A nanobody on an anti-sigma factor antagonist: reading one interface change by change

How does a small antibody domain grip a surface that is oily in the middle and polar or charged around the edges? That was the problem posed by this site on an anti-sigma factor antagonist from a Spirochaetota bacterium. Proteins of this family typically bind an anti-sigma factor and so free a sigma factor to act. Every structure and every binding effect described here was computed; none was measured.

Target sequence: MVTVENNTITLHCEKATPDDKVEVEYAVERLLLSGATVIYFDLSKTIYLPSTLMGYLMWKKQDLQKKGKDIQIIAISSSLRKVFEETRLIEFFGIK

The binder was a nanobody, a single antibody domain that usually contacts its target through three loops, CDR1, CDR2 and CDR3. Its residues are numbered sequentially along the chain.

Starting binder sequence: QVQLQESGGGLVQAGGSLRLSCAASGTISNYIFMGWYRQAPGKEREFVATIFRGGEIFYADSVKGRFTISRDNAKNTVYLQMNSLKPEDTAVYYCAVLLDNGYYSVYWGQGTQVTVSS

The predicted pose of the binder on its target:
């Protein structure tokens, strides 16, 4: 399940599924249509992202940056942080 | 267990090219991405390029337009074509695979040295 508040997309699932990717894509496009320039993600509850969702986030961030917009991950679970650090996705997404 | 073996490193003059290969042994049909990282002396390991199972490709800004990642899924092999090499590209290059085993597993090769002389 995915919710949107204050230009922030929150994933409430522990293990994200392909259906969650569909909800995320819809949420991103609706926020962009409403004029959002930076879209925030809260992944603090999620320990697993499927390949298609991880690839989507990476692709969409680069696509939006070409247009002067961005995706930022503002919260991340300790489990995701470990793998993101090892694979340097922390640096890719600029997660502090 | 998955083992990764890099090859293709060496010494090359600036402006030259090298092609790195990384062959994976074991079952990797559940990989999320395969990719290349590098570590120069005294620096942290940095991202170079990845290719996702679905074919999506990502590069670090420092190598865009000069490096090309590709793969041969039948051989469980990922490649890095490095063109227009600069002294700043000198590093140990590591292959990595991120697997989905119901949890994330990251596997690393031993690395191959690339040295670019000016």
């Amino acid at each position: 399940m995915v919710t949107v508040e204050n230009n922030t997309i929150t994933l409430h699932c522990e293990k994200a599924t392909p259906d969650d990717k569909v909800e995320v894509e819809y949420a991103v496009e609706r926020l962009l249509l409403s004029g959002a320039t930076v879209i925030y993600f809260d992944l603090s509850k999620t320990i697993y992202l499927p390949s298609t969702l991880m690839g989507y986030l990476m692709w969409k961030k680069q696509d939006l940056q070409k247009k002067g917009k961005d995706i930022q991950i503002i919260a991340i679970s300790s489990s995701l942080r470990k793998v993101f650090e090892e694979t340097r996705l922390i640096e890719f997404f600029g997660i502090k | 267990q998955v083992q990764l073996q890099e090859s293709g490193g060496g010494l090359v003059q600036a402006g030259g090219s090298l092609r790195l290969s990384c062959a994976a042994s074991g079952t990797i049909s559940n990989y999320i991405f395969m990719g290349w990282y590098r570590q120069a002396p005294g620096k942290e390991r940095e991202f170079v390029a990845t290719i996702f199972r679905g074919g999506e490709i990502f590069y670090a800004d420092s190598v865009k337009g000069r490096f090309t990642i590709s793969r041969d899924n039948a051989k469980n092999t990922v490649y890095l074509q490095m063109n227009s090499l600069k002294p700043e590209d000198t590093a140990v290059y590591y292959c990595a695979v991120l697997l989905d085993n119901g949890y994330y597993s990251v596997y690393w090769g031993q690395g191959t040295q690339v040295t670019v002389s000016s």

On the target, the oily part of the site was formed by M54, M58, W59, L80, V83, L89 and F92. Around it lay polar and charged groups, including Y48, S51, Q62, E86 and R88. A binder therefore had to bury greasy side chains without stranding a charge, and also satisfy the polar rim.

The starting model did some of both. From CDR1, the binder's F33 lay against target M54 and T87. In CDR2, F52 and F58 covered M54, G55, M58 and W59. In CDR3, Y104 reached Y48, M54, L80 and V83 while its side chain hydrogen-bonded to the backbone of L49. Framework residue E44 formed a salt bridge with R88, though it also sat near the like-charged E91. Each variant below was built on the incumbent, the best design so far.

1. The first variant carried G54A, a change in CDR2, and it was predicted to be neutral, so the incumbent stayed. G54 had no steady contact with the target, and neither did A54. Adding one methyl group where nothing touched the target would be expected to matter little, which fits the result.

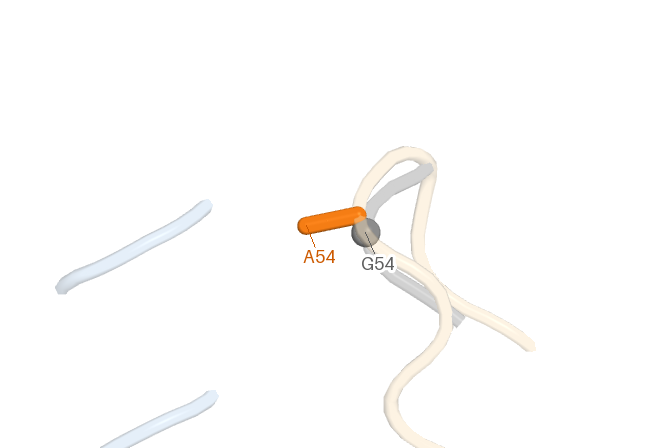
Close-up of G54A, with the old side chain gray, the new one orange and target residues in blue wherever they appear; here none is close enough to be drawn. Each close-up shows one of several predicted models, with close polar atoms joined by dashes; the text goes by what most predictions agree on, which may be fewer bonds.

2. Next came V106I, near the end of CDR3. The modelled interaction got weaker, and the incumbent was kept. Both V106 and I106 rested against the target's E86 and T87, so the direct contact survived. What disappeared was next door: the binder's W108 lost its hydrogen bond to E86 and its packing there. The larger isoleucine may have disturbed that neighbor.

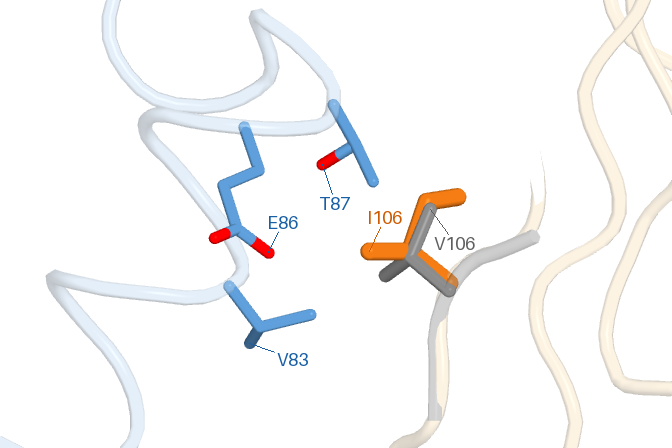
Close-up of V106I with target residues V83, E86 and T87.

3. In CDR1, F33M was expected to hurt binding, and the change was not carried forward. The original phenylalanine touched both M54 and T87 on the target, whereas M33 kept only T87. Methionine is greasy and flexible but has no aromatic ring, so it probably covered this oily patch less well.

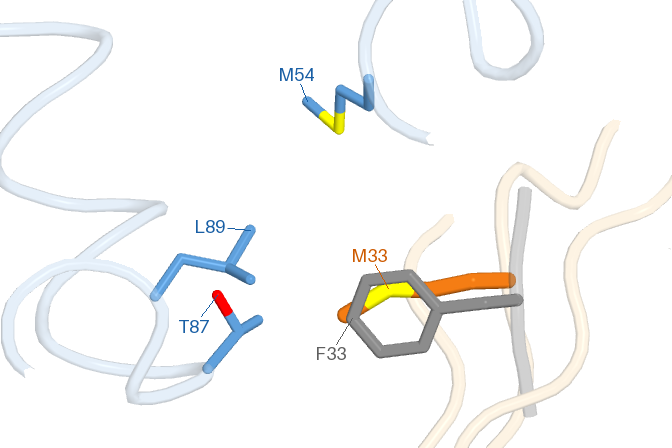
Close-up of F33M with target residues M54, T87 and L89.

4. The variant with D100E, in CDR3, was predicted to be deleterious, leaving the incumbent in place. D100 had both hydrogen-bonded to target Y48 and lain against it. E100 still lay against Y48 but made no hydrogen bond. The two side chains carry the same charge, so the extra length of glutamate is the likelier cause.

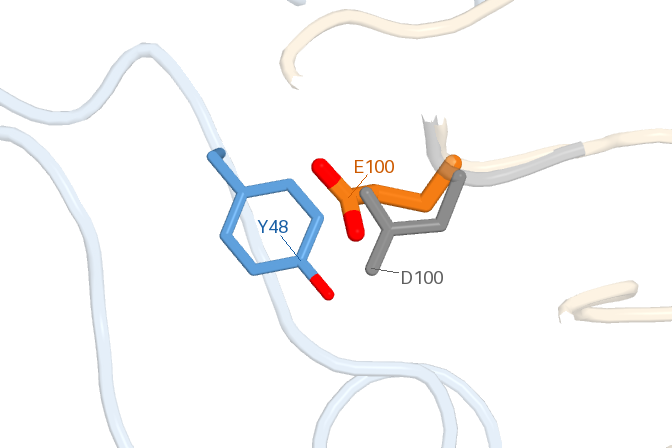
Close-up of D100E with target residue Y48.

5. Two CDR2 changes were then made together, F52V and F58P. The modelled interaction weakened, and neither was retained. V52 touched S51 and G55 but lost M54 and M58; P58 held on to M58 but lost G55 and W59. There were gains elsewhere, as F47 met F92 and the backbone of Y59 hydrogen-bonded to Q62. Replacing two aromatic rings with smaller side chains probably cost more oily contact than these gains returned, but this pair alone could not show which change did the harm.

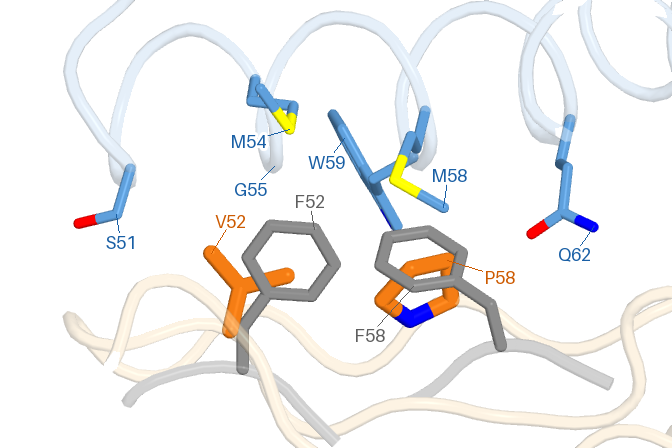
Close-up of F52V and F58P with target residues S51, M54, G55, M58, W59 and Q62.

6. F52V was next tested by itself, and it too was expected to hurt, so F52 remained. V52 kept contact with G55 and gave up M54 and M58, although F33 gained L89. The valine change was therefore enough to weaken the prediction without any help from F58P. Loss of greasy surface is a reasonable explanation, though a provisional one until other residues at this position are compared.

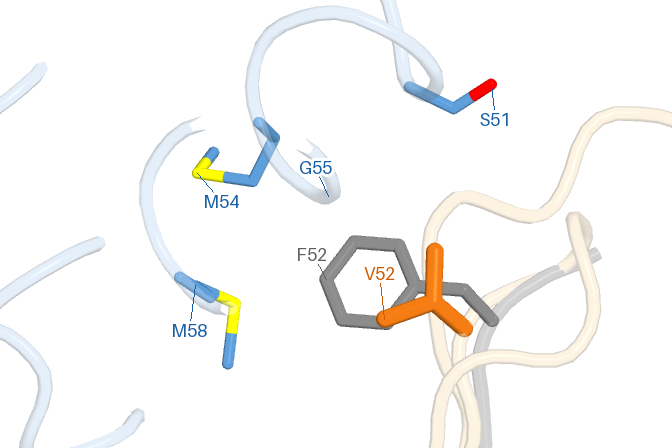
Close-up of F52V with target residues S51, M54, G55 and M58.

7. Another pair joined F33L in CDR1 to I57K in CDR2. It was predicted to be strongly deleterious, and the incumbent stood. In the incumbent, F33 covered M54 and T87, while I57 had no steady contact. The variant's binding position could not be modelled with confidence, so its new contacts cannot be read. Losing the ring at 33 and adding a positive charge at 57 are both possible causes, and the pair does not separate them.

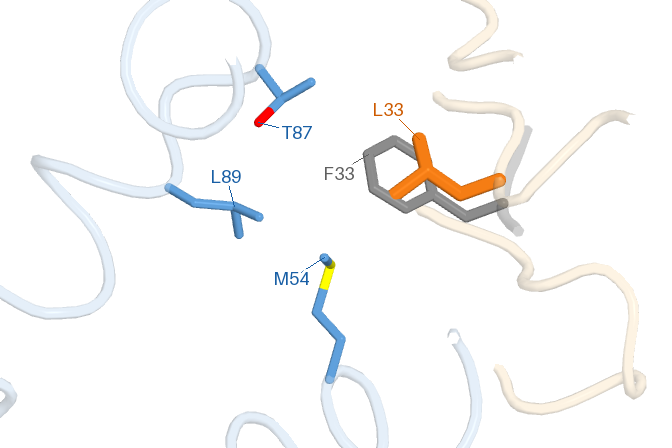
Close-up of F33L with target residues M54, T87 and L89.

8. With F52I, the prediction came out essentially neutral, and the incumbent was not replaced. I52 kept M58 but lost M54 and G55. Around it, F47 gained R88, E56 gained W59 and F58 gained F92, while E44 no longer sat close to the like-charged E91. These shifts may have offset the contact lost at position 52.

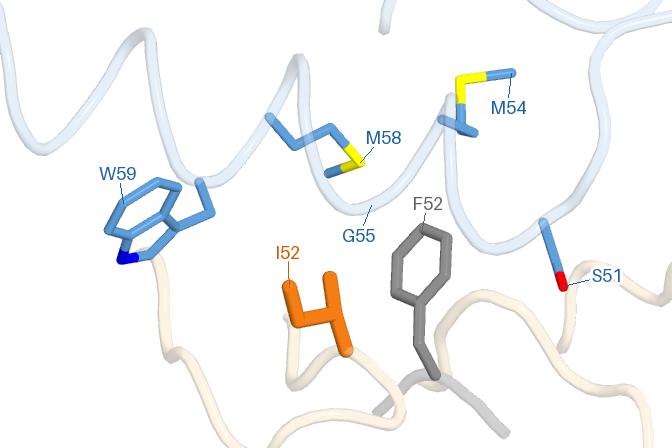
Close-up of F52I with target residues S51, M54, G55, M58 and W59.

9. F52T put a small, polar residue at the same CDR2 position. The modelled interaction became much stronger, and this variant became the incumbent. T52 itself touched only M58, less than F52 had. Meanwhile F33 added M58 and L89, E56 reached W59, and E44 moved out of the range of E91. Threonine is close to valine in size but more polar, so polarity may have helped; shrinking the side chain cannot be the whole answer, because valine did worse. The contacts do not fully explain so large a gain.

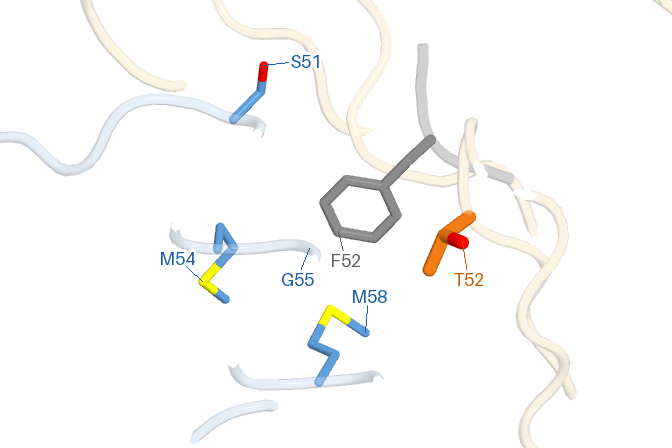
Close-up of F52T with target residues S51, M54, G55 and M58.

10. On this new incumbent, F58L in CDR2 was combined with V106E in CDR3. The pair was predicted to be strongly deleterious and was dropped. Before the changes, F58 lay against M58, Q62 and F92, and V106 against T87. Afterward, no reliable binding position emerged. A negative charge at 106 would be a poor match for a region containing the target's E86, but the loss of the ring at 58 could equally have contributed.

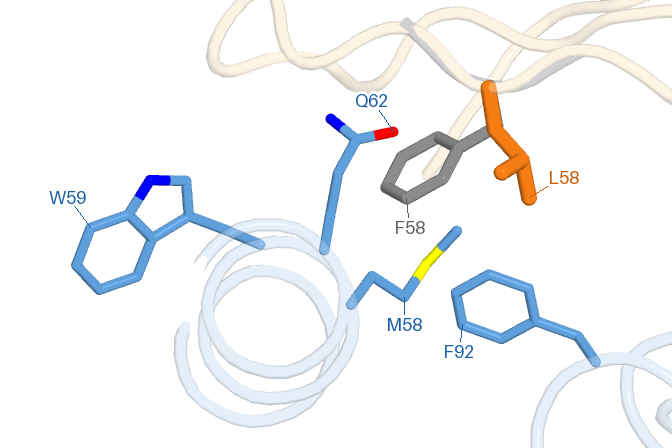
Close-up of F58L, laid onto the earlier design's pose, with target residues M58, W59, Q62 and F92.

11. F33V returned to CDR1, now on its own. It was expected to hurt badly, and F33 was kept. In the incumbent that phenylalanine touched M58, T87 and L89. The model with V33 gave no dependable placement, so there are no new contacts to compare. Valine is much smaller and has no aromatic ring, and it probably left this oily patch poorly filled.

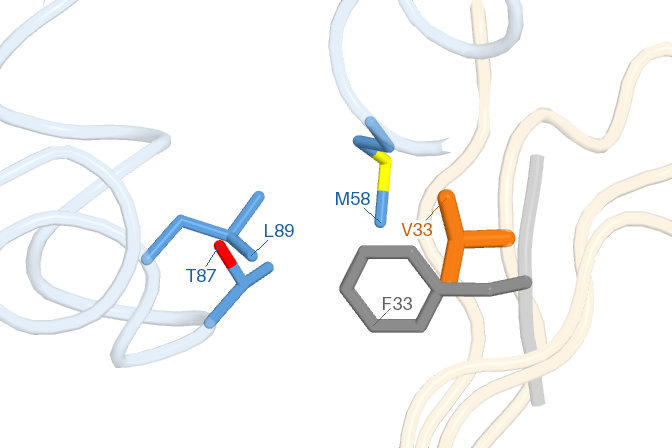
Close-up of F33V with target residues M58, T87 and L89.

12. In CDR3, N101R and S105E were introduced together. This variant was predicted to be beneficial and became the incumbent. None of the old or new side chains had a steady contact with the target, so the contacts do not explain the improvement. Nor can it be assigned to either change, since they were made only as a pair.

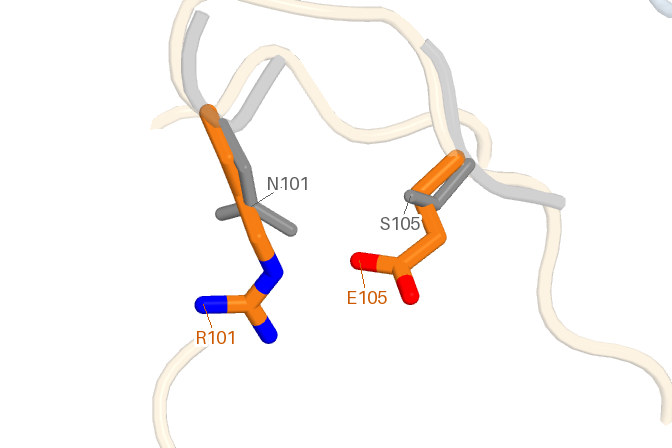
Close-up of N101R and S105E, with no target residue close enough to be drawn.

13. I32L in CDR1 was paired with L98T in CDR3, and the modelled interaction became far weaker. The incumbent stayed. L32 still touched S51 and M54, as I32 had. L98 had only brushed V83 and L89, and T98 only brushed T87. W108 gained a hydrogen bond to E86, but the backbone of I57 lost one to Q62 and Y104 lost L49. Replacing greasy leucine with polar threonine may have suited this oily area poorly, yet I32L was not ruled out as a cause.

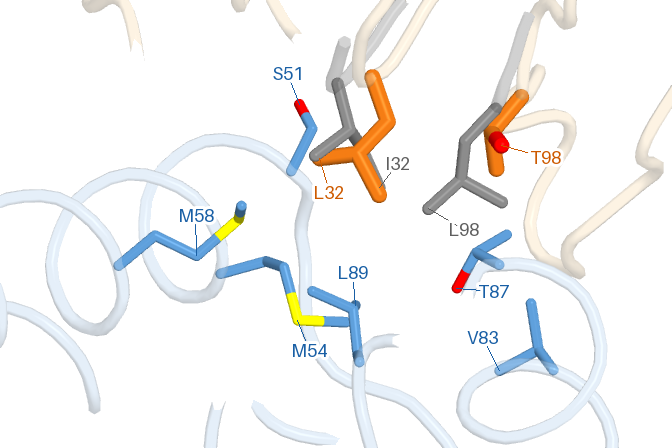
Close-up of I32L and L98T with target residues S51, M54, M58, V83, T87 and L89.

14. Two more CDR3 changes, G102S and Y104L, were expected to hurt severely, and neither was adopted. Residue 102 had a faint contact with Y48 both before and after. Y104 was altered far more: the tyrosine had lain against Y48, L49, L80, V83 and F84 and hydrogen-bonded to the backbone of L49, while L104 kept only L80. Leucine has neither the ring nor the hydroxyl group, which makes Y104L the more likely culprit, though the pair does not prove it.

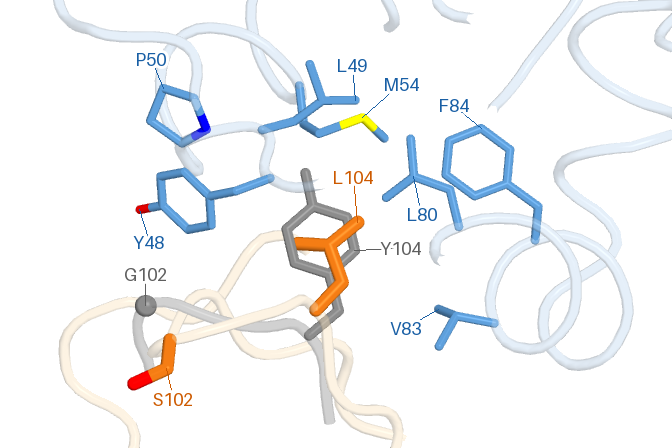
Close-up of Y104L and G102S with target residues Y48, L49, P50, M54, L80, V83 and F84.

15. Position 104 was changed again, this time as Y104E alongside L98A. The prediction was strongly deleterious, so the incumbent survived. E104 still hydrogen-bonded to the backbone of L49 and touched Y48 and V83, but it lost L49, L80 and F84 as packing partners. A98 had no steady contact. Placing a negative charge in this largely greasy pocket is a plausible cost, even with the hydrogen bond intact, but the change at 98 may have added to it.

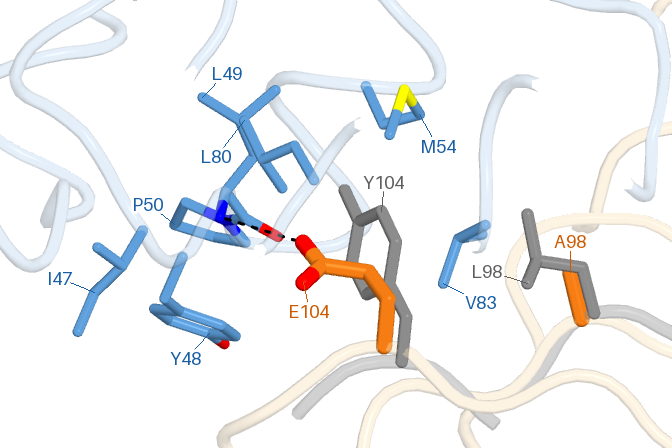
Close-up of Y104E and L98A with target residues I47, Y48, L49, P50, M54, L80 and V83.

16. I32V trimmed a CDR1 side chain slightly. It was predicted to be beneficial, and the variant became the incumbent. V32 touched the same target residues as I32, namely S51 and M54. Elsewhere, L98 settled against V83, D100 hydrogen-bonded to S51, and W108 hydrogen-bonded to E86. The smaller valine may have allowed these neighbors to fit better, although the contacts cannot establish that.

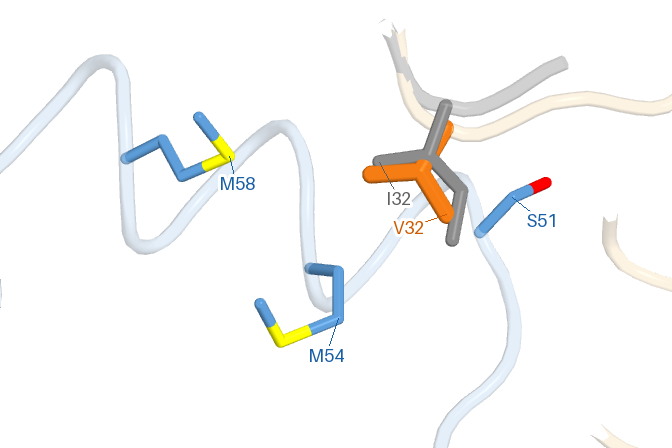
Close-up of I32V with target residues S51, M54 and M58.

17. Y31R and F33Y, both in CDR1, were then tried together. Binding was predicted to suffer greatly, and the pair was rejected. Y31 had made only a slight contact with S51, whereas F33 lay against M58, T87 and L89. The model no longer placed the binder with confidence. Tyrosine keeps the ring but adds a polar hydroxyl, which may not suit the oily patch; the new positive charge at 31 is another possible cause.

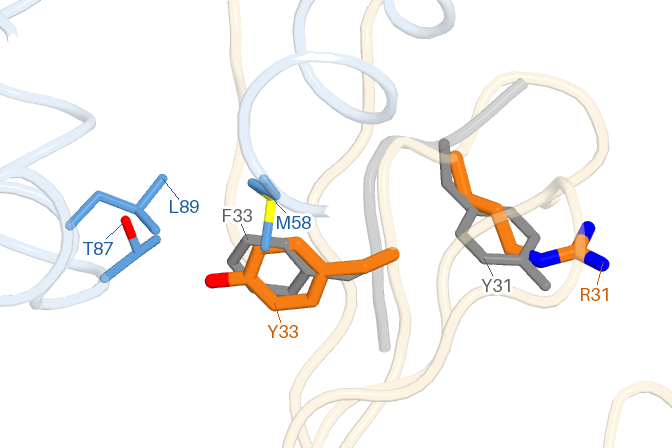
Close-up of F33Y and Y31R with target residues M58, T87 and L89.

18. L98I, in CDR3, was expected to hurt, and the incumbent was retained. L98 had rested against V83; I98 touched T87 instead, and Y104 lost its contact with L80. Leucine and isoleucine are equally greasy and the same size, so the difference probably lay in the shape of the side chain.

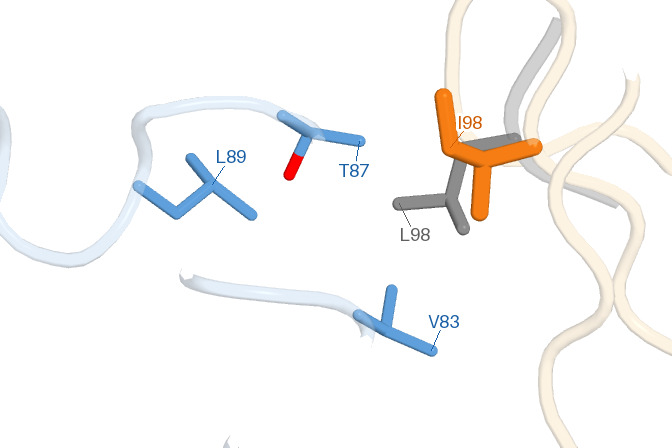
Close-up of L98I with target residues V83, T87 and L89.

The best design overall was therefore the one reached with I32V, which also carried F52T, N101R and S105E. It was predicted to bind far better than the starting design.

Final binder sequence: QVQLQESGGGLVQAGGSLRLSCAASGTISNYVFMGWYRQAPGKEREFVATITRGGEIFYADSVKGRFTISRDNAKNTVYLQMNSLKPEDTAVYYCAVLLDRGYYEVYWGQGTQVTVSS

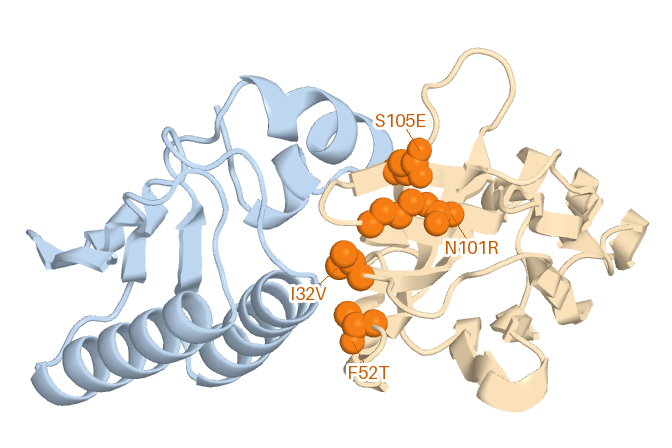
The whole final complex, with the target pale blue, the binder pale orange and the side chains that differ from the start shown as orange spheres.

What does this target want from a binder? The predictions favor an aromatic, fully greasy residue at 33, facing M58, T87 and L89. Methionine and valine each weakened the model alone, and leucine and tyrosine did so in pairs. At 104 they favor tyrosine, which combines a ring for Y48, M54, L80 and V83 with a hydrogen bond to the backbone of L49. Leucine and glutamate both fared badly there, though always with a second change.

At 52, threonine was clearly preferred to phenylalanine, isoleucine or valine, so more greasy surface is not always better. At 32, valine was favored over isoleucine, next to S51 and M54. Leucine at 98 suited V83 better than isoleucine did; threonine and alanine were tested there only in pairs. Phenylalanine at 58 covers M58, Q62 and F92 and looks worth keeping, but its replacements were never tested alone.

At the polar rim, the predictions favor aspartate at 100, where it can hydrogen-bond to Y48 and S51; glutamate was worse. Valine at 106 was better than isoleucine, and glutamate there is best avoided near E86, with the caution that it was tried only in a pair. E44 opposite R88 and W108 beside E86 are sensible to preserve, though neither was changed. Arginine at 101 and glutamate at 105 are worth keeping as a pair, for reasons the contacts do not reveal.